Reading an antibody interface with an HPr family phosphocarrier protein

The surface covered by the binder was made of two helices, a short stretch of strand and the loops beside them. It offered exposed hydrophobic side chains on the helices and a more polar, charged patch along the strand and loops. The target was an HPr family phosphocarrier protein from Eubacteriales, and the binder was an antibody Fv. No binding measurements enter this account; every structure and every effect was predicted.

Target sequence: MVTRRIRLETINDVKSFNTKAIHCPYELDLVSGRYKIDGKSIMGIFSLDLSQPIELHLYCEENDPVVKEFDEFAV

Starting binder: VH: EVKLLESGGGLVKPGGSLKLSCTASGITLENSPMSWVRQIPEKRLEWVASIIIEDRTYYPDSVAGRFTISRDNVRNILYLQMSSLRSEDTALYYCARMDRSDYWGQGTLVTVSS VL: DIVMTQAAFSNPVTLGTSASISCRSTKSVDDEDVPPFLYWYLQKPGQSPQLLIYQNDYRYSGVPNRFSSSGSGTDFTLRISRVEAEDVGVYYCAQISVPSGTFGGGTKLEIK

Predicted starting complex, target first:
């Protein structure tokens, strides 16, 4: 499992993230404090407090090239 | 395997109260966005309540102030407390998780009639 | 508030041909404030609703590729190629955004 700290500041950030997440071959979660949601669910993403950075939990190996797909959201 | 089972429906007079339950298995309700959706006898679907993370709740104007969604995270049960019921609240009430993870119960019937 | 409009009945279709079901909304899915997303549900006789299309045009798991959604803004069409007997039921469009949702009145698919 790979973890990354990300920030989704705008509605367009959320849409761009969700598009990449849906096409990702691995499951992934977003974590904000004690809350964990399905990162492929647009309804789940909008339920989080996006005013703060959140954690991406990507269920793949650290060196998988898919990890770089999410670098644009990293903080 | 995810299963949602609604209960608590029945016949109630206008102005009365009723509490619906939705027992969930195979899914943890804590921090999951969950909804109540009702189906009017003419097969119209209407969203009536949602609960999201931090137990934030939302309602359409048609039921705001009369309905309260809540959950017991220990027992994994979703509730809908209904008060000041009207004849137009007569419907089959579904417990649902929508969006990419689509789970619906079979519904529990509420009839509001004199 | 958002209103989703559908005709109550489709034109009856012959098995193996295509059907189209239209949906119109009073609010665009392209709205810049927390935009609603378009969803399509099928309710077969005696069953709960089941998701076909989510987030405008993505097929839900297990839904055959003969189902597709097209359109943008306020006007949308669900297309069903090679209609099968199992496709009989009522089709609902919906706009769902956290925390709310609005359903169309449903369109009954009829086989000739």
């Amino acid at each position: 499992m790979v973890t990354r700290r990300i920030r989704l500041e705008t509605i367009n950030d959320v849409k761009s993230f969700n598009t990449k997440a849906i096409h990702c071959p691995y499951e992934l979660d977003l974590v904000s404090g004690r809350y964990k949601i399905d990162g492929k669910s647009i309804m789940g993403i909008f339920s989080l407090d996006l005013s703060q950075p959140i954690e991406l939990h990507l269920y793949c190996e650290e060196n998988d090239p898919v990890v770089k797909e999410f670098d644009e959201f990293a903080v | 395997e995810v299963k949602l089972l609604e209960s608590g429906g029945g016949l109630v007079k206008p102005g009365g109260s009723l509490k619906l339950s939705c027992t969930a298995s195979g899914i943890t309700l804590e921090n999951s966005p969950m909804s109540w959706v009702r189906q009017i006898p003419e097969k119209r679907l209407e969203w009536v309540a949602s609960i999201i993370i931090e137990d934030r709740t939302y309602y359409p104007d048609s039921v705001a102030g009369r309905f309260t969604i809540s959950r017991d995270n220990v027992r994994n049960i979703l509730y809908l407390q209904m008060s000041s019921l009207r004849s137009e609240d007569t419907a089959l009430y579904y417990c649902a998780r929508m969006d990419r993870s689509d789970y619906w119960g079979q519904g529990t019937l509420v009839t509001v009639s004199s | 508030d958002i209103v989703m409009t559908q005709a109550a009945f489709s034109n009856p279709v012959t098995l193996g041909t295509s059907a189209s079901i239209s949906c119109r909304s009073t609010k665009s899915v392209d709205d810049e404030d927390v935009p609603p997303f378009l969803y399509w549900y099928l309710q077969k006789p005696g069953q709960s609703p089941q998701l076909l299309i989510y987030q405008n045009d993505y097929r839900y798991s297990g839904v055959p590729n003969r189902f597709s959604s097209s359109g943008s803004g306020t006007d949308f069409t669900l297309r069903i190629s090679r209609v099968e007997a199992e496709d009989v039921g009522v089709y609902y469009c919906a706009q769902i955004s956290v925390p709310s949702g609005t359903f169309g009145g449903g369109t009954k698919l009829e086989i000739k």

Binder residues are marked HC for the heavy chain or LC for the light chain, and unmarked residues belong to the target. Numbering runs sequentially along each chain and follows no antibody scheme. At the start, HC CDR-H1 and CDR-H2 lay over R34, Y35, S47 and L48, while CDR-H3 reached E27, D38 and the stretch from K40 to M43. The LC loops covered I22, I42, M43 and F46. Each variant was built on, and compared with, the best design so far, called the parent sequence.

Taken on its own, LC Y58→F appeared binding-neutral in the prediction. The CDR-L2 tyrosine had rested against I22, and phenylalanine kept that contact while adding H23. Nearby, LC F37 picked up K15. The hydroxyl therefore seemed dispensable, and the parent sequence stayed as it was.

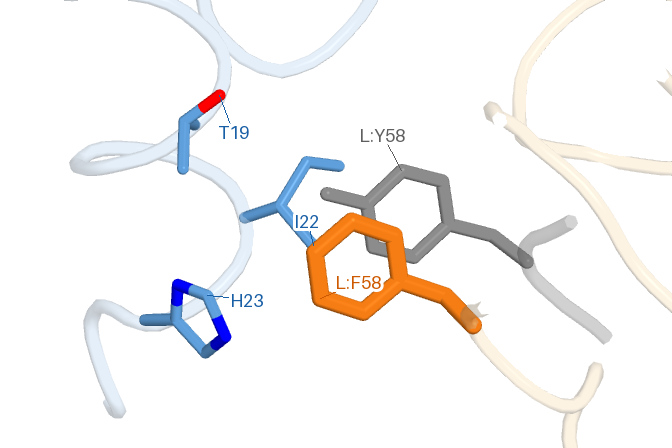
LC Y58→F beside target T19, I22 and H23, with the old side chain gray, the new one orange and target residues blue. Only one of the repeated predictions is pictured each time, with dashes for its possible hydrogen bonds; the text goes by what most predictions agree on, which may be fewer bonds.

With LC Y54→K, the predicted affinity stayed about where it was. This framework tyrosine only grazed I22, and lysine made no lasting contact. HC E54 gained a hydrogen bond to Y35 and LC F37 reached K15, without a clear benefit. The position probably had little contact to lose, and the edit was not kept.

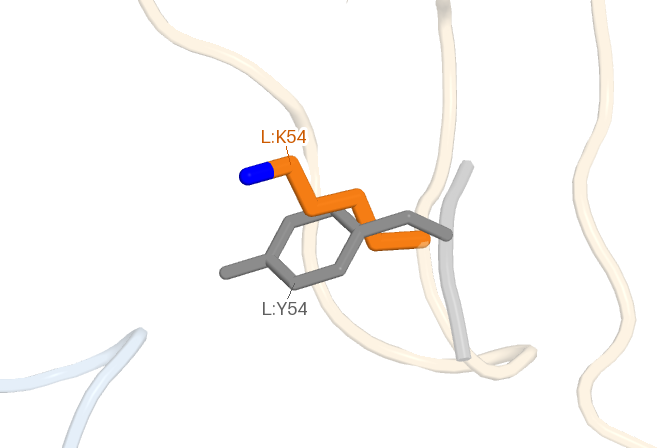
LC Y54→K, with the old binder laid onto the new pose and no target residue close enough to draw.

With HC N31→V/LC E32→F/LC Y54→W, modelled binding came out weaker than for the parent sequence. HC N31 in CDR-H1 had lain against Y35, while the two LC residues only skimmed I11 and I22. All three replacements were hydrophobic, but the complex could not be placed reliably, so their contacts were unknown and none could be singled out. The set was dropped.

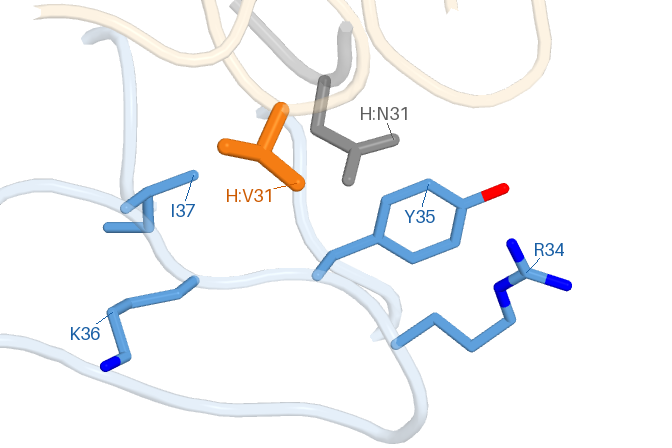
HC N31→V near target R34, Y35, K36 and I37.

The model suggested that LC E32→L left affinity roughly unchanged. The CDR-L1 glutamate had been at the fringe of I11, and leucine found no stable partner, although LC Y58 gained a hydrogen bond to H23. A hydrophobic side chain generally helps only if it reaches something to bury, and this one was not retained.

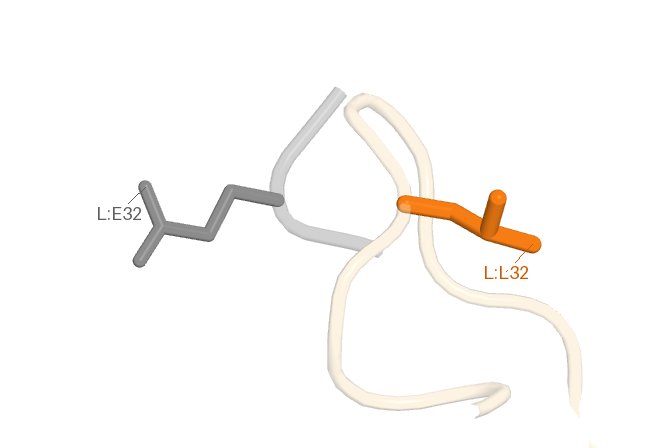
LC E32→L, with no target residue close enough to draw.

HC D99→F, applied to this binder, yielded a looser predicted binder. The CDR-H3 aspartate had hydrogen-bonded to S41 and to the backbone of I42 and M43, while fitting against S41 and M43. A small carboxylate suits the exposed backbone amides at the start of a helix, whereas phenylalanine is bulky and cannot accept such bonds. That explanation remained an inference, since the variant had no trustworthy pose. Aspartate stayed.

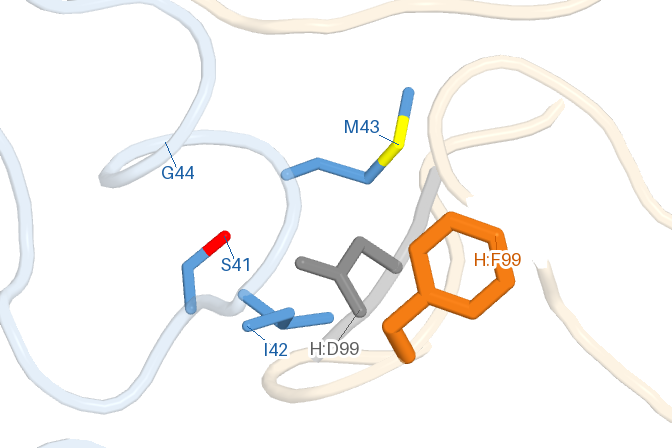
HC D99→F beside target S41, I42, M43 and G44.

When HC D99→E/HC R100→L/LC Y58→F was applied, the interaction was expected to weaken. Glutamate lengthened the acid facing S41, and leucine removed the arginine that had formed salt bridges with E27 and D38 and lain along K40. The pose was again uncertain. Because LC Y58→F had been neutral alone, suspicion fell on the two CDR-H3 edits, which could not be separated. None was kept.

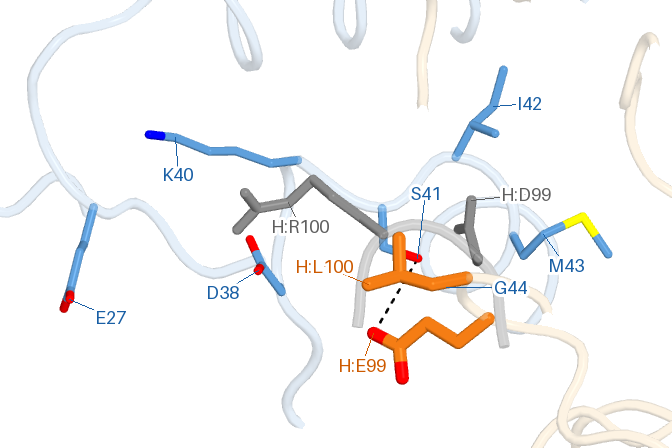
HC D99→E/HC R100→L with target E27, D38 and K40 through G44.

Taken on its own, HC N31→L appeared to disfavor binding in the model and was discarded. Leucine is close to asparagine in size but has no side-chain hydrogen-bonding groups, which might have mattered beside Y35. With no dependable placement of the variant, the contacts could not explain the loss.

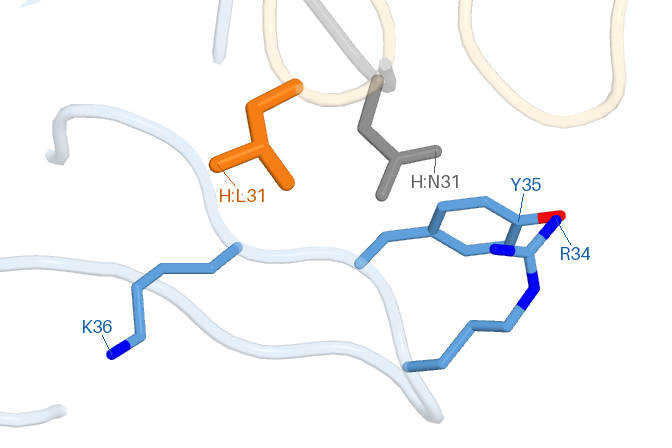
HC N31→L, laid onto the earlier design's pose, near target R34, Y35 and K36.

With LC P99→T, the predicted affinity rose sharply. Neither proline nor threonine at this CDR-L3 position held a contact with the target. The gains lay elsewhere, with LC P35 meeting F46 and LC Y58 meeting H23. Removing proline's backbone constraint may have let the loops settle differently, though the contacts alone did not account for so large an effect. This variant became the parent sequence.

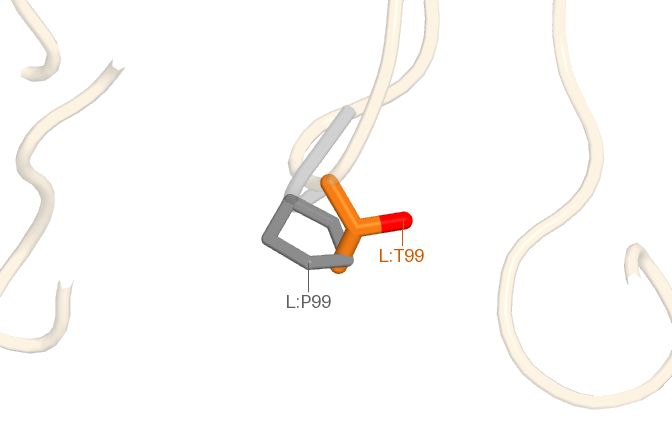
LC P99→T, with no target residue near enough to be shown.

With HC P33→V, computed binding came out stronger than for the parent sequence. The CDR-H1 proline had made no stable contact, whereas valine pressed against M43, a natural partner for a small hydrophobic side chain. The salt bridge from HC E30 to R34, seen in the starting design, reappeared, while HC N31 lost its contact with Y35. Better burial of the methionine plausibly contributed, and the edit was carried forward.

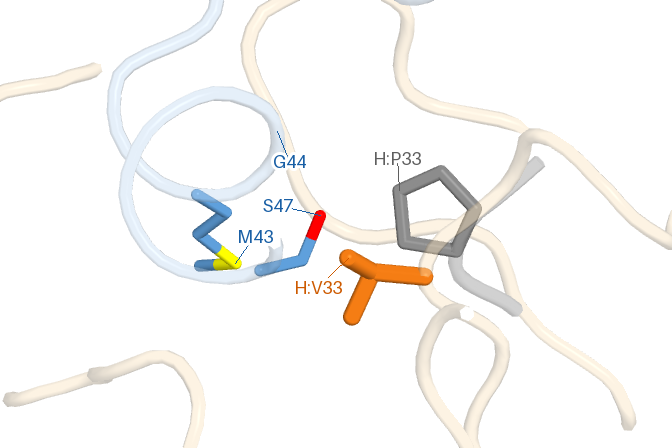
HC P33→V beside target M43, G44 and S47.

The model suggested that HC E54→I/HC R100→F/LC D33→E left affinity about where it was. Isoleucine lay against Y35 as glutamate had, and LC position 33 remained marginal to I11. Phenylalanine gave up the salt bridge to D38 but covered D38, K40 and S41. HC I53 gained I37, while HC R56 lost its bond to the S47 backbone and LC Y58 lost H23. Gains and losses may have cancelled, and the parent sequence was unchanged.

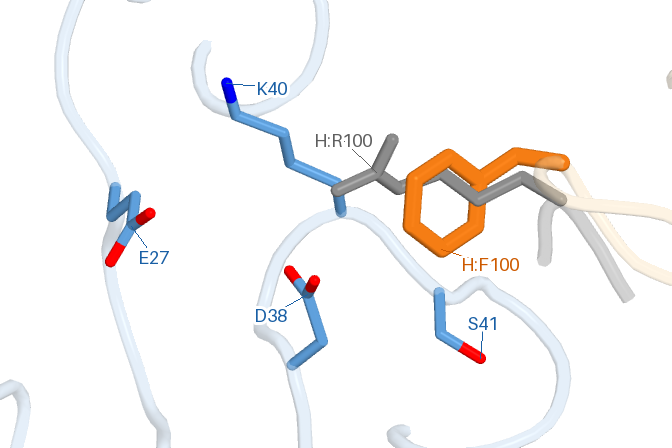
HC R100→F among target E27, D38, K40 and S41.

HC N31→W, applied to this binder, yielded a predicted equivalent of the parent sequence and was not adopted. By now the asparagine only brushed R34 through I37. Tryptophan hydrogen-bonded to the R34 backbone and leaned on Y35 and K36. Bulk was thus tolerated here, and unlike leucine, tryptophan can donate a hydrogen bond, although the two were tested in different parent sequences.

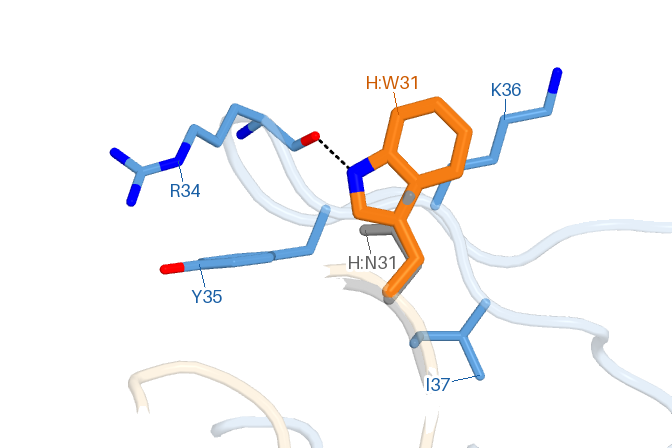
HC N31→W along target R34, Y35, K36 and I37.

When HC S101→G/LC F37→L/LC Q55→M was applied, binding was predicted to weaken. Glycine lost a faint contact with D38, and leucine in CDR-L1 kept I42 but no longer reached K15. Methionine in CDR-L2 touched K15, N18 and I42, but could not reproduce the glutamine's hydrogen bonds to N18 and the I42 backbone. HC D99 also lost contact with M43. The missing bonds were a plausible cause, but no edit was isolated, and all three were dropped.

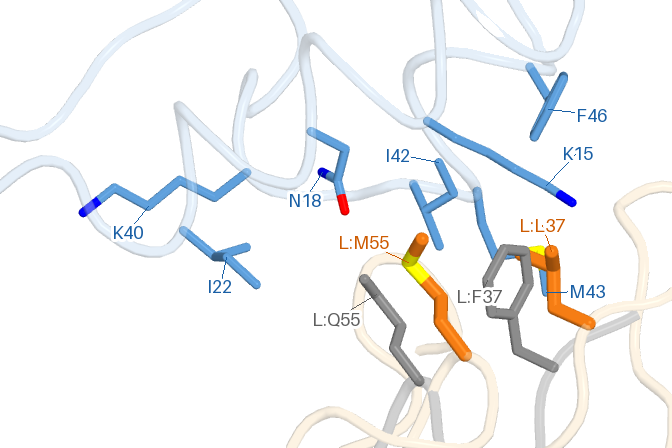
LC F37→L/LC Q55→M with target K15, N18, I22, I42 and F46 among the residues drawn.

Taken on its own, HC R100→Y appeared to favor binding in the prediction. Arginine had formed a salt bridge with D38 and rested on K40 and S41. Tyrosine lay across all three and hydrogen-bonded to D38, while LC F37 gained F46 and LC Y58 lost H23. Tyrosine probably combined the ring coverage seen with phenylalanine and a polar partner for the aspartate, without placing a positive charge beside K40. It entered the parent sequence.

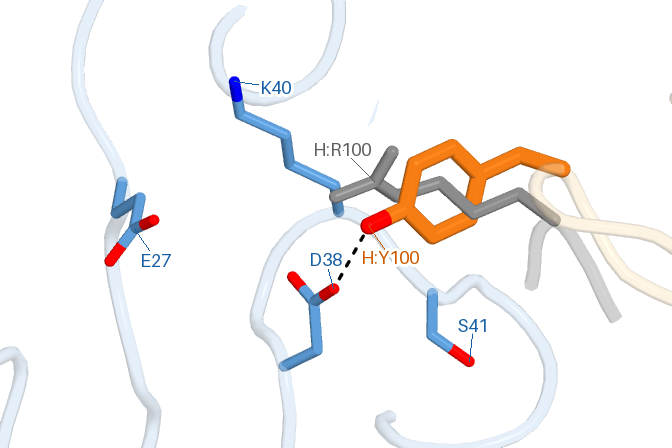
HC R100→Y among target E27, D38, K40 and S41.

With LC V34→I, the modelled affinity stayed essentially level. This CDR-L1 valine had touched F46 in the starting design but no longer did so consistently, and the longer isoleucine restored the contact. That small addition was evidently not enough, and the parent sequence kept valine.

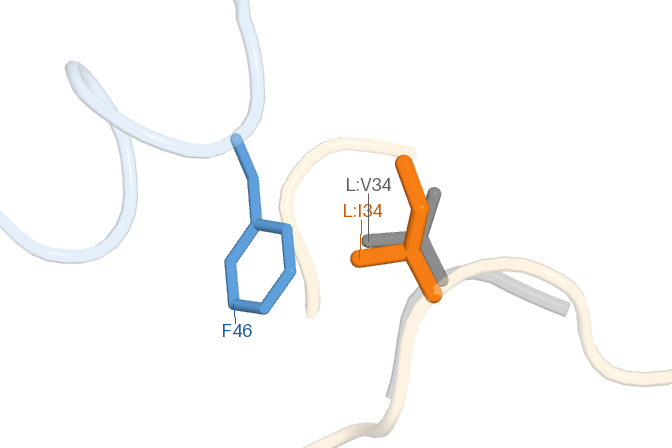
LC V34→I beside target F46.

With LC D31→E/LC V34→I/LC Y60→A, predicted binding came out stronger than for the parent sequence. Isoleucine again reached F46, and LC Y58 regained H23. LC positions 31 in CDR-L1 and 60 in CDR-L2 had no persistent target contact before or after. Since isoleucine alone had been neutral, the gain seemed to need at least one of the other edits, perhaps through loop shape, but the contacts did not show how. All three were carried forward.

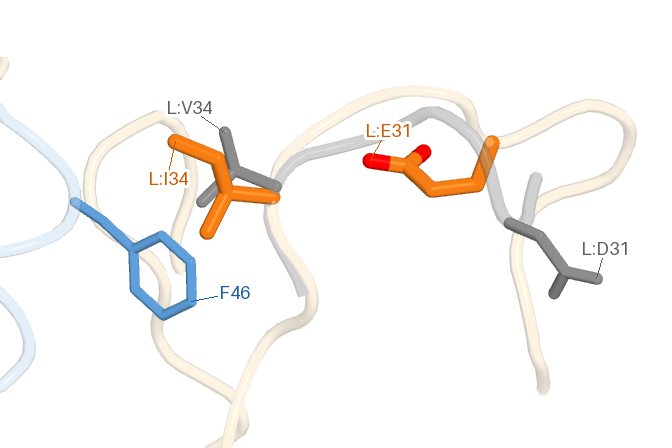
LC D31→E/LC V34→I with target F46.

The model suggested that HC N31→D/HC Y100→W/LC Y58→T left affinity far lower than before. Aspartate stayed against K36 but lost the hydrogen bond that asparagine now made to its backbone. Tryptophan kept K40 and S41 but lost D38 altogether, and the short threonine lost H23 and scarcely reached I22. Three separate parts of the interface thinned at once, so the cost could not be apportioned. The variant was set aside.

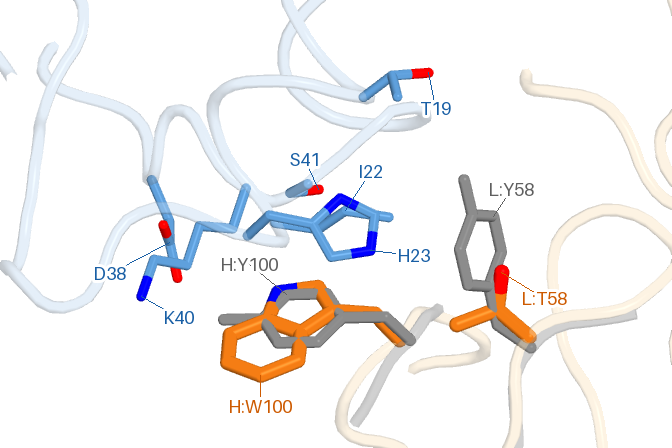
HC Y100→W/LC Y58→T with target T19, I22, H23, D38, K40 and S41.

HC I53→V, applied to this binder, yielded about the same predicted affinity as the parent sequence. The CDR-H2 isoleucine touched Y35, S47 and L48, and valine, one carbon smaller, kept the first two. The L48 contact therefore seemed to contribute little. Isoleucine was retained.

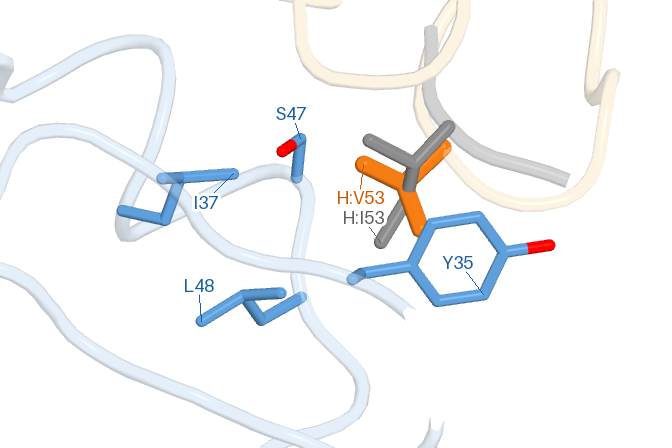
HC I53→V among target Y35, I37, S47 and L48.

When HC D99→H was applied, binding was expected to weaken greatly, and the edit was rejected. Histidine still touched and hydrogen-bonded to S41, but lost the contact with M43. Keeping one hydrogen bond was evidently insufficient. Together with the phenylalanine variant and the mixed variant carrying glutamate, this suggested that the site depended on both the short reach and the negative charge of aspartate.

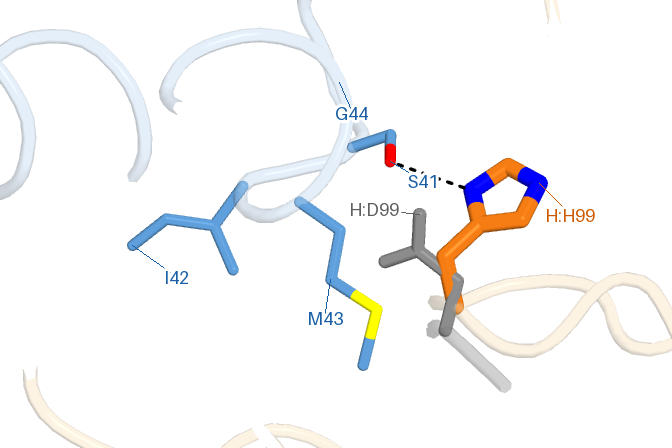
HC D99→H beside target S41, I42, M43 and G44.

The best design overall carried HC P33→V/HC R100→Y/LC D31→E/LC V34→I/LC Y60→A/LC P99→T. It was predicted to bind far better than the starting design, with a confidently modelled interface.

Final binder: VH: EVKLLESGGGLVKPGGSLKLSCTASGITLENSVMSWVRQIPEKRLEWVASIIIEDRTYYPDSVAGRFTISRDNVRNILYLQMSSLRSEDTALYYCARMDYSDYWGQGTLVTVSS VL: DIVMTQAAFSNPVTLGTSASISCRSTKSVDEEDIPPFLYWYLQKPGQSPQLLIYQNDYRASGVPNRFSSSGSGTDFTLRISRVEAEDVGVYYCAQISVTSGTFGGGTKLEIK

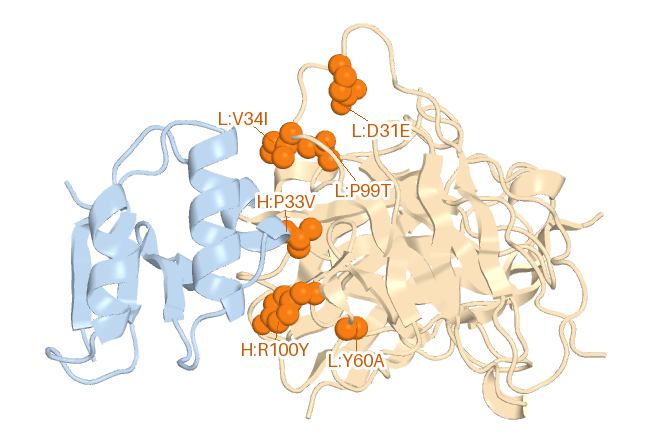
The whole final complex, with the target pale blue, the binder pale orange and side chains that differ from the start as orange spheres.

For this target, the predictions favored a precise polar fit from CDR-H3: aspartate at HC 99 against S41 and M43, and tyrosine at HC 100 covering K40 and bonding to D38. They also favored hydrophobic cover beside it, with HC V33, LC Y39 and LC I96 on M43, and LC I34, LC P35, LC F37 and LC V98 around F46. At the edges, the best design kept glutamine at LC 55 for N18, an aromatic ring at LC 58 for I22 and H23, a branched aliphatic residue at HC 53 for Y35 and S47, and an acid at HC 30 for R34. Threonine was strongly preferred to proline at LC 99, despite making no direct contact.

The predictions argued most clearly against replacing HC D99, and also against leucine at HC 31. Combined edits that removed hydrogen bonds to N18, K36 or D38 while shrinking the LC aromatic residues fared poorly as well. Extra contacts alone often brought no predicted gain; the target appeared to want its exposed hydrophobic residues covered while its polar groups kept suitable partners.